# Fitting an antibody to a DUF2695 protein

How can a binder cover greasy side chains, which favor burial, while satisfying nearby charged groups, which favor water? That is the problem posed by this site on a DUF2695 domain-containing protein from Nocardioides, where hydrophobic residues on helices and strands lie beside acidic and aromatic loops. The binder is an antibody Fv, with a heavy and a light chain.

Target sequence: MSEMSVADEAERYLRILADPRSQPAPHECLACFVARMLPDFGCDTTLRWAQRFRDLRSPTATGLERRLGGIGGFCDCEIFLNGYRLARHLLVRDLATDELMAPDEDPACSGVRSTSTRPCANWERWARYDTW

Starting design: VH: DVQLQESGPSLVKPSQTLSLTCSVTGDSVTIDAWSWIRKFPGNRLEYMGFVFLRGVTFYNPSLKSRISITRDTSKNQYYLDLNSVTTEDTATYYCANVGGDYWGQGTLVTVSA VL: DIVLTQSPATLSVTPGNSVSLSCRASQSVGNPLHWYQQKSHESPRLLIKYASTLASGIPSRFSGSGSGTDFTLSINSVETEDFGMYFCQQSFGLPYTFGGGTKLEIK

Co-folded model of the target and the binder:
């Protein structure tokens, strides 16, 4: 168990921000960025990575949290739990079961305009939450 | 069609590790998010945690560091390990996808000396 | 943790009558509130997702309403197969939590 002072928390935060992995790549979409940040840095039950993307790429997108909440994304994990999954055409077939599965490696982001906060073509809405 | 089935021991002694397996058919463990939920005597349900994406997990803080949820994509299974159990961990354990559309039948695990 | 309080704990009803079950959250959860049915010796069955969306295969006599902190599951013209336990569950904030349940029983 670690007792972190205010100064220790601030220093840790600055190290995370300096890590090149914490910056969106040119034309990388919000969903691809958050999806790669979660395994490395975890979800703290907030929208910290979605908000970092917005702050760096589209700081005037003040409706982001409302839009993500509309798809059940109240934290970074929930963007994928409730909102988006990999598009069907990016899935691979398991030869043993004939079922579709995720590829071993993350697909390269298919790109968005630099100021967009929308997912790229790699992502689709969950069918189970479709508006009927 | 998606089906889930829990397997593992029905009796575990205090201080041991409770280990359960959920076998998934009709969907890949790499696609959805997969959870463990338990129901205590007296009908109280507890959401224990889940695994999804490339192995990202969330664990209920009430379980502290006692819980581990893992998966094996080659077997299309995911697992619960709950360490240092006590009689308070006696419950029916369910695997389910996070959306709640698919549930296993449940397995009663009794923790008793 | 977000506490979900269900009332009443037990509700007795004659088949053919309508009932409403209450779920109240300790803080606002918006609309990610879901309802499950669980009969004896069965697994939970999703009835309503996101406060008011009927889950696949669920009869239209079930409906949900509410937002924020106060939610209601309504069953119009209760049938004998509807008796059992009903739980609400929130997926707004981690950890996700369940209500304590309402038992629906024959009067």
């Amino acid at each position: 168990m670690s007792e972190m002072s205010v100064a220790d928390e601030a220093e840790r935060y600055l190290r995370i921000l300096a890590d090149p992995r914490s910056q969106p790549a040119p034309h990388e979409c919000l969903a691809c960025f958050v999806a790669r940040m979660l395994p490395d840095f975890g979800c703290d039950t907030t929208l910290r990575w979605a908000q970092r993307f917005r702050d760096l790429r589209s700081p005037t997108a003040t409706g982001l949290e409302r839009r993500l909440g509309g798809i059940g994304g109240f934290c970074d994990c929930e963007i994928f739990l409730n909102g988006y999954r990999l598009a069907r055409h990016l899935l691979v077939r398991d030869l043993a079961t004939d079922e579709l599965m995720a590829p071993d490696e993350d697909p390269a982001c298919s790109g968005v305009r630099s100021t967009s906060t929308r997912p790229c073509a790699n992502w689709e809405r969950w069918a189970r939450y479709d508006t009927w | 069609d998606v089906q889930l089935q829990e397997s593992g021991p029905s009796l575990v002694k205090p201080s041991q590790t409770l280990s359960l397996t959920c076998s998934v058919t009709g969907d890949s463990v790499t696609i959805d998010a997969w959870s463990w939920i338990r129901k205590f005597p007296g009908n109280r349900l507890e959401y224990m945690g889940f695994v999804f994406l490339r192995g990202v997990t969330f664990y209920n803080p009430s379980l502290k560091s006692r819980i581990s949820i893992t998966r094996d994509t080659s077997k299309n299974q995911y697992y619960l390990d709950l360490n240092s159990v006590t009689t308070e961990d006696t419950a029916t354990y369910y695997c389910a996808n996070v959306g709640g559309d698919y549930w296993g039948q449940g397995t009663l695990v009794t923790v008793s000396a | 943790d977000i506490v979900l309080t269900q009332s009443p704990a037990t509700l007795s009803v004659t088949p053919g009558n309508s009932v409403s079950l209450s779920c109240r959250a300790s803080q606002s959860v918006g609309n990610p509130l879901h309802w499950y049915q669980q009969k004896s010796h069965e697994s939970p069955r999703l009835l309503i997702k996101y406060a008011s969306t009927l889950a696949s295969g669920i009869p239209s006599r079930f409906s949900g309403s509410g937002s924020g902190t106060d939610f209601t599951l309504s069953i119009n013209s209760v049938e004998t197969e509807d008796f059992g336990m009903y739980f609400c569950q929130q997926s707004f904030g981690l950890p996700y939590t369940f209500g304590g349940g309402t038992k629906l029983e024959i009067k």

All structures and binding effects here are computed estimates that only experiments could confirm. Numbering runs sequentially along each chain, without an antibody numbering scheme. Binder residues are marked heavy or light, and all others belong to the target. Each step tests one mutation on the running best, which is initially the starting design.

## Step 1: heavy p.Val98Pro

Does heavy p.Val98Pro reduce the binder's predicted hold on the target? Yes, the hold is greatly reduced.

In CDR-H3, proline rests against target Leu81 just as valine does. Heavy Phe50 gains contact with Cys77, but heavy Ser28 leaves Met101, and heavy Thr30 loses its packing and backbone hydrogen bond with Ala102. Proline's constrained backbone may shift the fit enough to disturb CDR-H1. Valine stays.

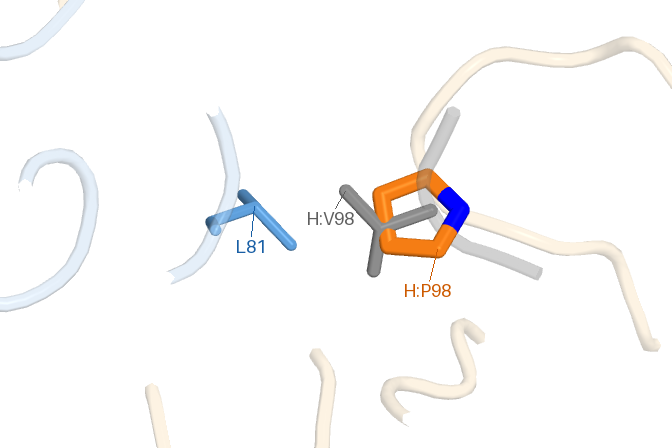
Heavy p.Val98Pro beside target Leu81, with the old side chain gray, the new one orange and target residues blue. Only one of the repeated predictions is pictured each time, with dashes for its possible hydrogen bonds; the discussion ignores those that don't recur across predictions.

## Step 2: heavy p.Phe52Val

Is the heavy p.Phe52Val variant predicted to improve on the running best? No, it is a large setback.

The phenylalanine ring, in CDR-H2, lies against Cys77 and Leu81 on a target helix. With valine, the complex cannot be placed reliably, so its contacts are unknown. Valine is also hydrophobic but is probably too short to cover this patch. Phenylalanine remains.

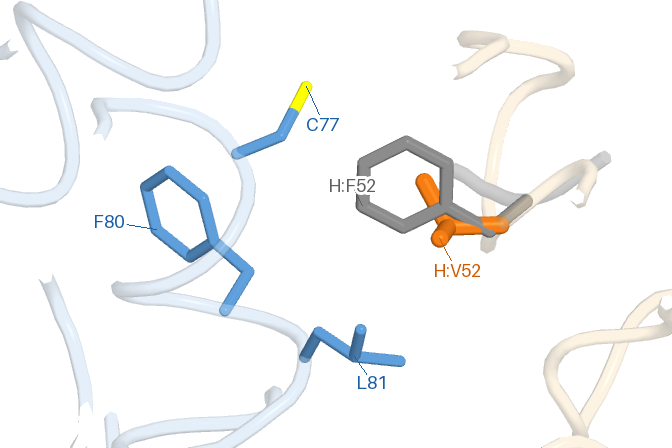
Heavy p.Phe52Val with target Cys77, Phe80 and Leu81.

## Step 3: heavy p.Arg54Val

Does heavy p.Arg54Val sacrifice predicted binding strength? Yes, a great deal of it.

This CDR-H2 arginine hydrogen-bonds to the backbone of target Pro103, Asp104 and Glu105, lies along Glu105 and Asp106, and forms a salt bridge with Asp106. The valine variant yields no trustworthy arrangement. Valine lacks the reach, charge and side-chain donors that appear to suit this acidic loop, and arginine is kept.

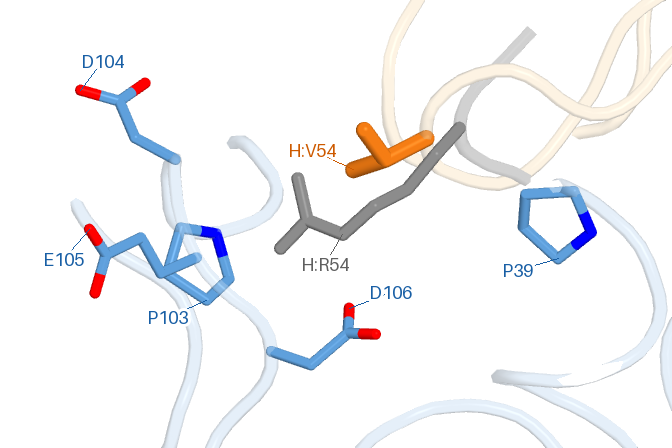
Heavy p.Arg54Val with target Pro39 and the loop from Pro103 to Asp106.

## Step 4: heavy p.Gly26Thr

Would the heavy p.Gly26Thr variant be expected to lose grip on the target? Yes, its grip would loosen sharply.

Glycine, in CDR-H1, only grazes target Glu99, and threonine leaves the binding geometry uncertain. So faint a contact does not explain the loss. The loop may need a backbone shape that glycine adopts easily and branched threonine resists. Glycine stays.

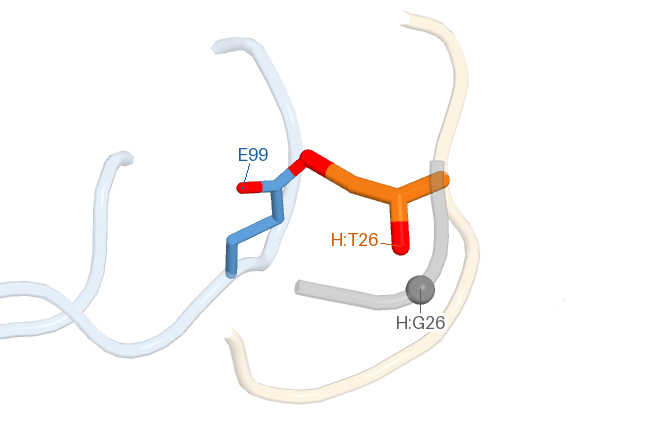
Heavy p.Gly26Thr near target Glu99.

## Step 5: heavy p.Ser28Leu

Does heavy p.Ser28Leu weaken the modelled hold? Yes, the hold is weaker.

Serine, in CDR-H1, sits against target Met101, whereas leucine meets Leu100. Heavy Thr30 gains a hydrogen bond to the Leu100 backbone and trades packing on Ala102 for Met101. Heavy Phe52 exchanges Cys77 for Phe80, and heavy Arg54 stops packing on Asp106. The larger side chain seems to shift the binder along the target strand, at a cost elsewhere. Serine is retained.

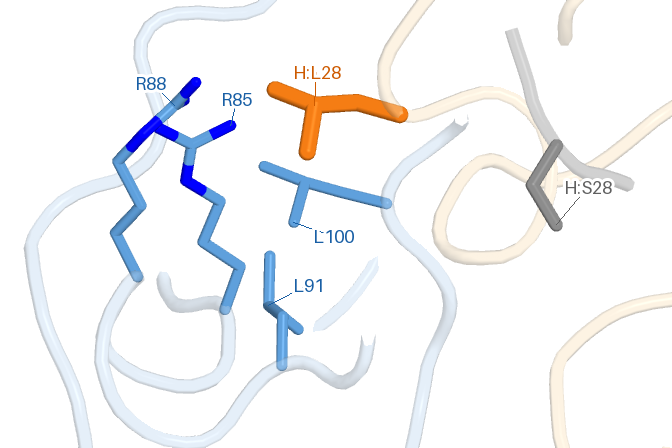
Heavy p.Ser28Leu with target Arg85, Arg88, Leu91 and Leu100, the old binder laid onto the new pose.

## Step 6: light p.Pro95Leu

Is the light p.Pro95Leu variant predicted to be an improvement on the running best? Yes, it is an improvement.

Neither residue at this CDR-L3 position touches the target consistently. Elsewhere, light Leu94 gains Cys75 and heavy Phe52 gains Phe80, while light Tyr96 loses its hydrogen bond to Glu78. The benefit looks indirect: removing proline may let the loop settle differently. This variant becomes the running best.

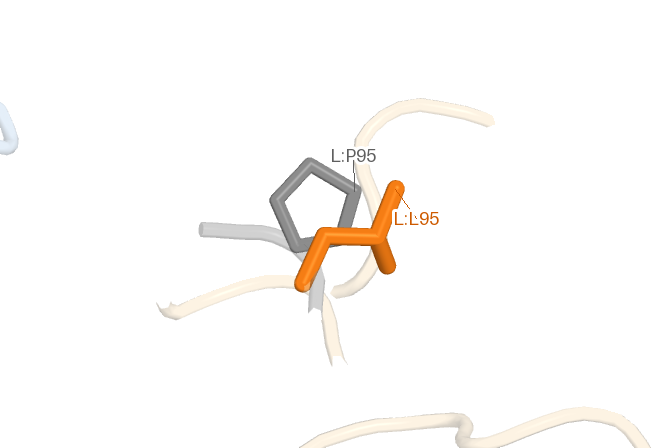
Light p.Pro95Leu, with no target residue close enough to be drawn.

## Step 7: light p.Leu94Ala

Does light p.Leu94Ala sacrifice binding strength in the model? No, predicted strength improves.

Leucine, in CDR-L3, presses against target Thr45, Cys75 and Glu78, while alanine only brushes Cys43, Thr45, Cys75 and Cys77. Meanwhile, heavy Phe50 reaches Cys77, heavy Phe52 reaches Leu38 and heavy Phe58 reaches Thr45. Heavy Arg54 loses its bond to the Glu105 backbone, and light Pro32 leaves Trp132. Trimming the side chain plausibly lets the heavy-chain rings seat more closely. Alanine is carried forward alongside light Leu95.

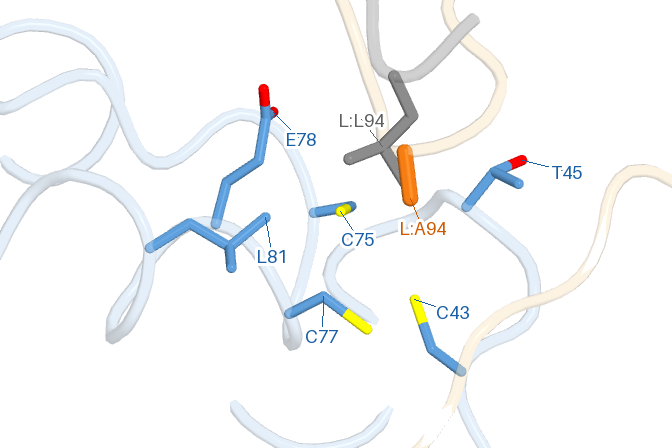
Light p.Leu94Ala with target Cys43, Thr45, Cys75, Cys77, Glu78 and Leu81.

## Step 8: light p.Gly93Pro

If the light p.Gly93Pro variant were made, would it be expected to lose grip? Yes, its grip would loosen.

This CDR-L3 glycine hydrogen-bonds through its backbone to target Glu78. Proline has no backbone NH to donate and makes only glancing contact with Thr45 and Glu78. Light Tyr96, bonded to Glu78 again in the running best, also lets go, and heavy Phe50 and Phe52 lose Cys77 and Leu38, respectively. New backbone bonds from light Ala94 to Glu78 and heavy Gly99 to Tyr129 apparently cannot compensate. Glycine remains.

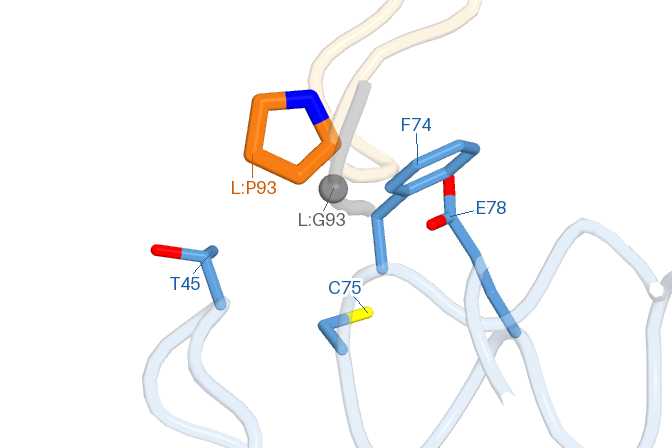
Light p.Gly93Pro with target Thr45, Phe74, Cys75 and Glu78.

## Step 9: heavy p.Asn97Met

Does heavy p.Asn97Met reduce the predicted hold on the target? No, the hold is essentially unaffected.

Both side chains at this CDR-H3 position merely skim target Arg128. Heavy Ile31 picks up Leu100, and heavy Phe52 gives up Leu38. Swapping a polar group for a nonpolar one seems to matter little with so little contact. The running best keeps asparagine.

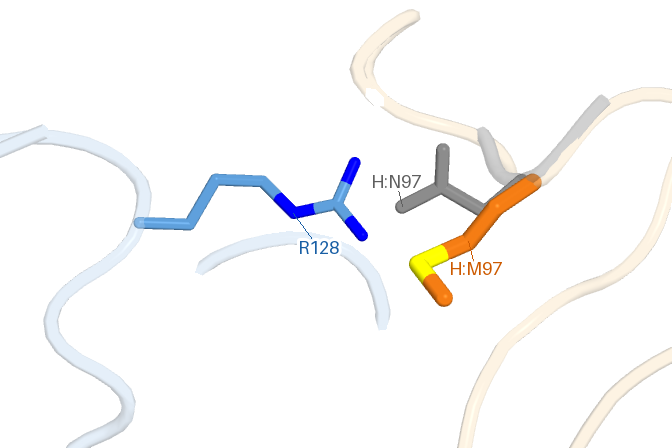
Heavy p.Asn97Met near target Arg128.

## Step 10: heavy p.Phe52Val

With the light-chain changes in place, is heavy p.Phe52Val predicted to improve on the running best? No, it falls far behind.

The ring now covers target Leu38, Cys77, Phe80 and Leu81. Valine again gives no dependable model of the complex, supporting the inference that this patch needs a broader side chain. Phenylalanine stays.

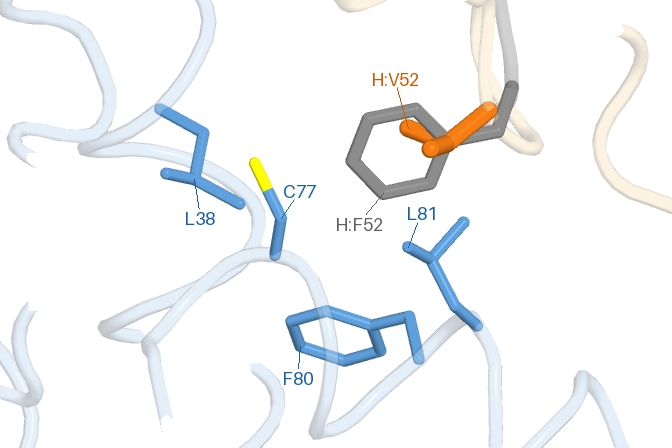
Heavy p.Phe52Val with target Leu38, Cys77, Phe80 and Leu81, the variant laid onto the earlier design's pose.

## Step 11: heavy p.Phe52Trp

Does heavy p.Phe52Trp sacrifice computed binding strength? Yes, and the sacrifice is large.

Tryptophan keeps target Phe80 and Leu81 but misses Leu38 and Cys77. Its neighbors suffer too: heavy Phe50 loses Cys77, heavy Leu53 loses Phe80, and heavy Arg54 loses its bond to the Pro103 backbone. The larger ring probably crowds CDR-H2 out of position, and the mutation is dropped.

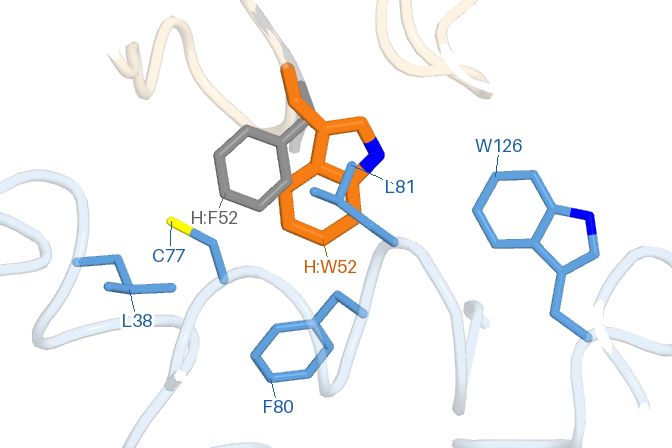
Heavy p.Phe52Trp with target Leu38, Cys77, Phe80, Leu81 and Trp126.

## Step 12: light p.Tyr50Ile

Would the light p.Tyr50Ile variant be expected to lose grip on the target? No, its grip would tighten.

Tyrosine, in CDR-L2, hydrogen-bonds to target Asn82 and rests on Tyr129. Isoleucine gives up that bond but nestles against both Tyr129 and Trp132. Light Pro32 gains Trp132, light His34 gains Tyr129, and heavy Val98 moves from Leu81 to Arg128. Heavy Asp32 leaves Trp126, and heavy Phe52 leaves Leu38. A compact nonpolar side chain may give the target's aromatic tail room to pack better. Isoleucine joins the running best.

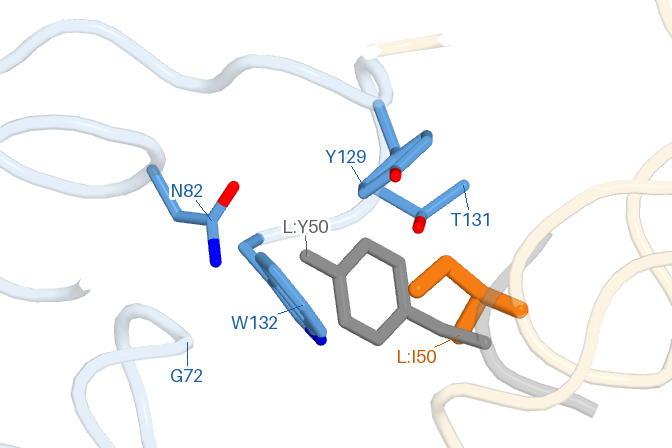
Light p.Tyr50Ile with target Gly72, Asn82, Tyr129, Thr131 and Trp132.

## Step 13: heavy p.Phe52Trp

With light Ile50 present, does heavy p.Phe52Trp reduce the predicted hold? Yes, the hold is much reduced.

This time tryptophan keeps phenylalanine's contacts with target Cys77, Phe80 and Leu81 and adds Leu38. However, heavy Leu53 loses Phe80, heavy Arg54 stops packing on Glu105, and heavy Val56 loses Leu38. In both backgrounds, the extra bulk appears to come at its neighbors' expense. Phenylalanine is kept.

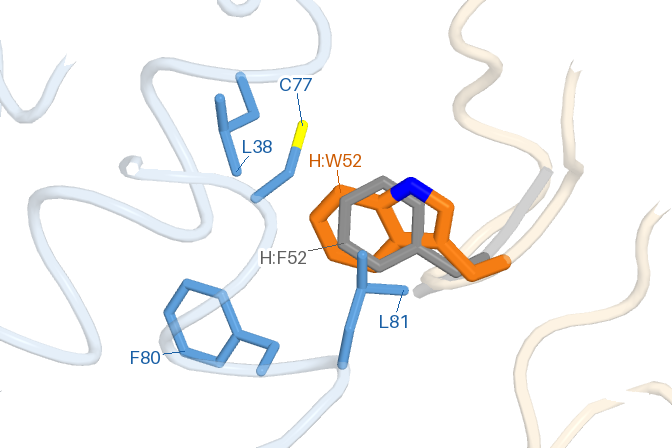
Heavy p.Phe52Trp with target Leu38, Cys77, Phe80 and Leu81.

## Step 14: heavy p.Phe50Trp

Is the heavy p.Phe50Trp variant predicted to improve on the running best? No, it is a setback.

Either ring at this CDR-H2 position contacts target Cys77 and Leu81. With tryptophan, heavy Arg54 gains Pro39, but heavy Phe52 and light Ala94 both lose Cys77. Crowding around that cysteine is a plausible cause, and phenylalanine remains.

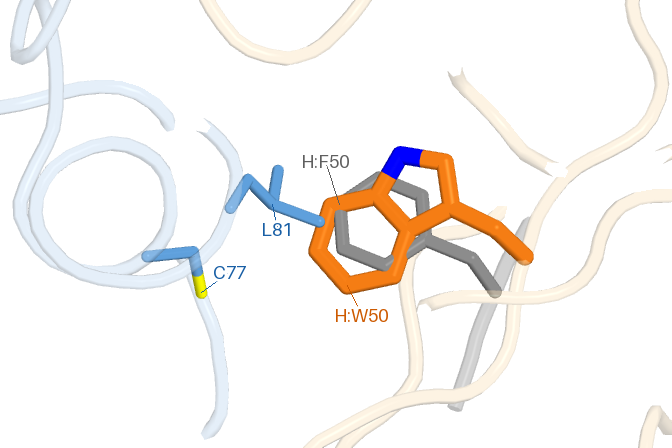
Heavy p.Phe50Trp with target Cys77 and Leu81.

## What this target wants

The best design overall comes from step 12 and carries light p.Tyr50Ile, p.Leu94Ala and p.Pro95Leu. It is predicted to bind far better than the starting design, with a confidently modelled interface.

Final design: VH: DVQLQESGPSLVKPSQTLSLTCSVTGDSVTIDAWSWIRKFPGNRLEYMGFVFLRGVTFYNPSLKSRISITRDTSKNQYYLDLNSVTTEDTATYYCANVGGDYWGQGTLVTVSA VL: DIVLTQSPATLSVTPGNSVSLSCRASQSVGNPLHWYQQKSHESPRLLIKIASTLASGIPSRFSGSGSGTDFTLSINSVETEDFGMYFCQQSFGALYTFGGGTKLEIK

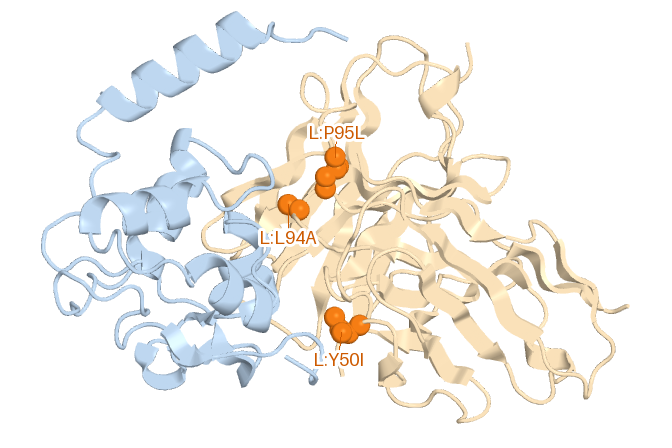
The final complex, with the target pale blue, the binder pale orange and side chains that differ from the start as orange spheres.

On the heavy chain, the predictions favor phenylalanine at 50 and 52, against the helix bearing target Cys77, Phe80 and Leu81. They also favor a long, positively charged arginine at 54 for the acidic loop ending at Asp106. Heavy Thr30 and Asp32 supply a hydrogen bond to the Ala102 backbone and a salt bridge to Arg128, although neither is tested by mutation.

On the light chain, they favor compact, nonpolar isoleucine at 50 against target Tyr129 and Trp132. In CDR-L3, they favor glycine at 93 for its backbone bond to Glu78, small alanine at 94 near Cys77, and leucine over proline at 95, probably for loop shape.

The predictions argue against valine at heavy 52 or 54, tryptophan at heavy 50 or 52, and proline at heavy 98 or light 93. They also prefer the small heavy Gly26 and Ser28 to the bulkier replacements tried. Throughout, they favor side chains that fit while leaving their neighbors room to reach the target.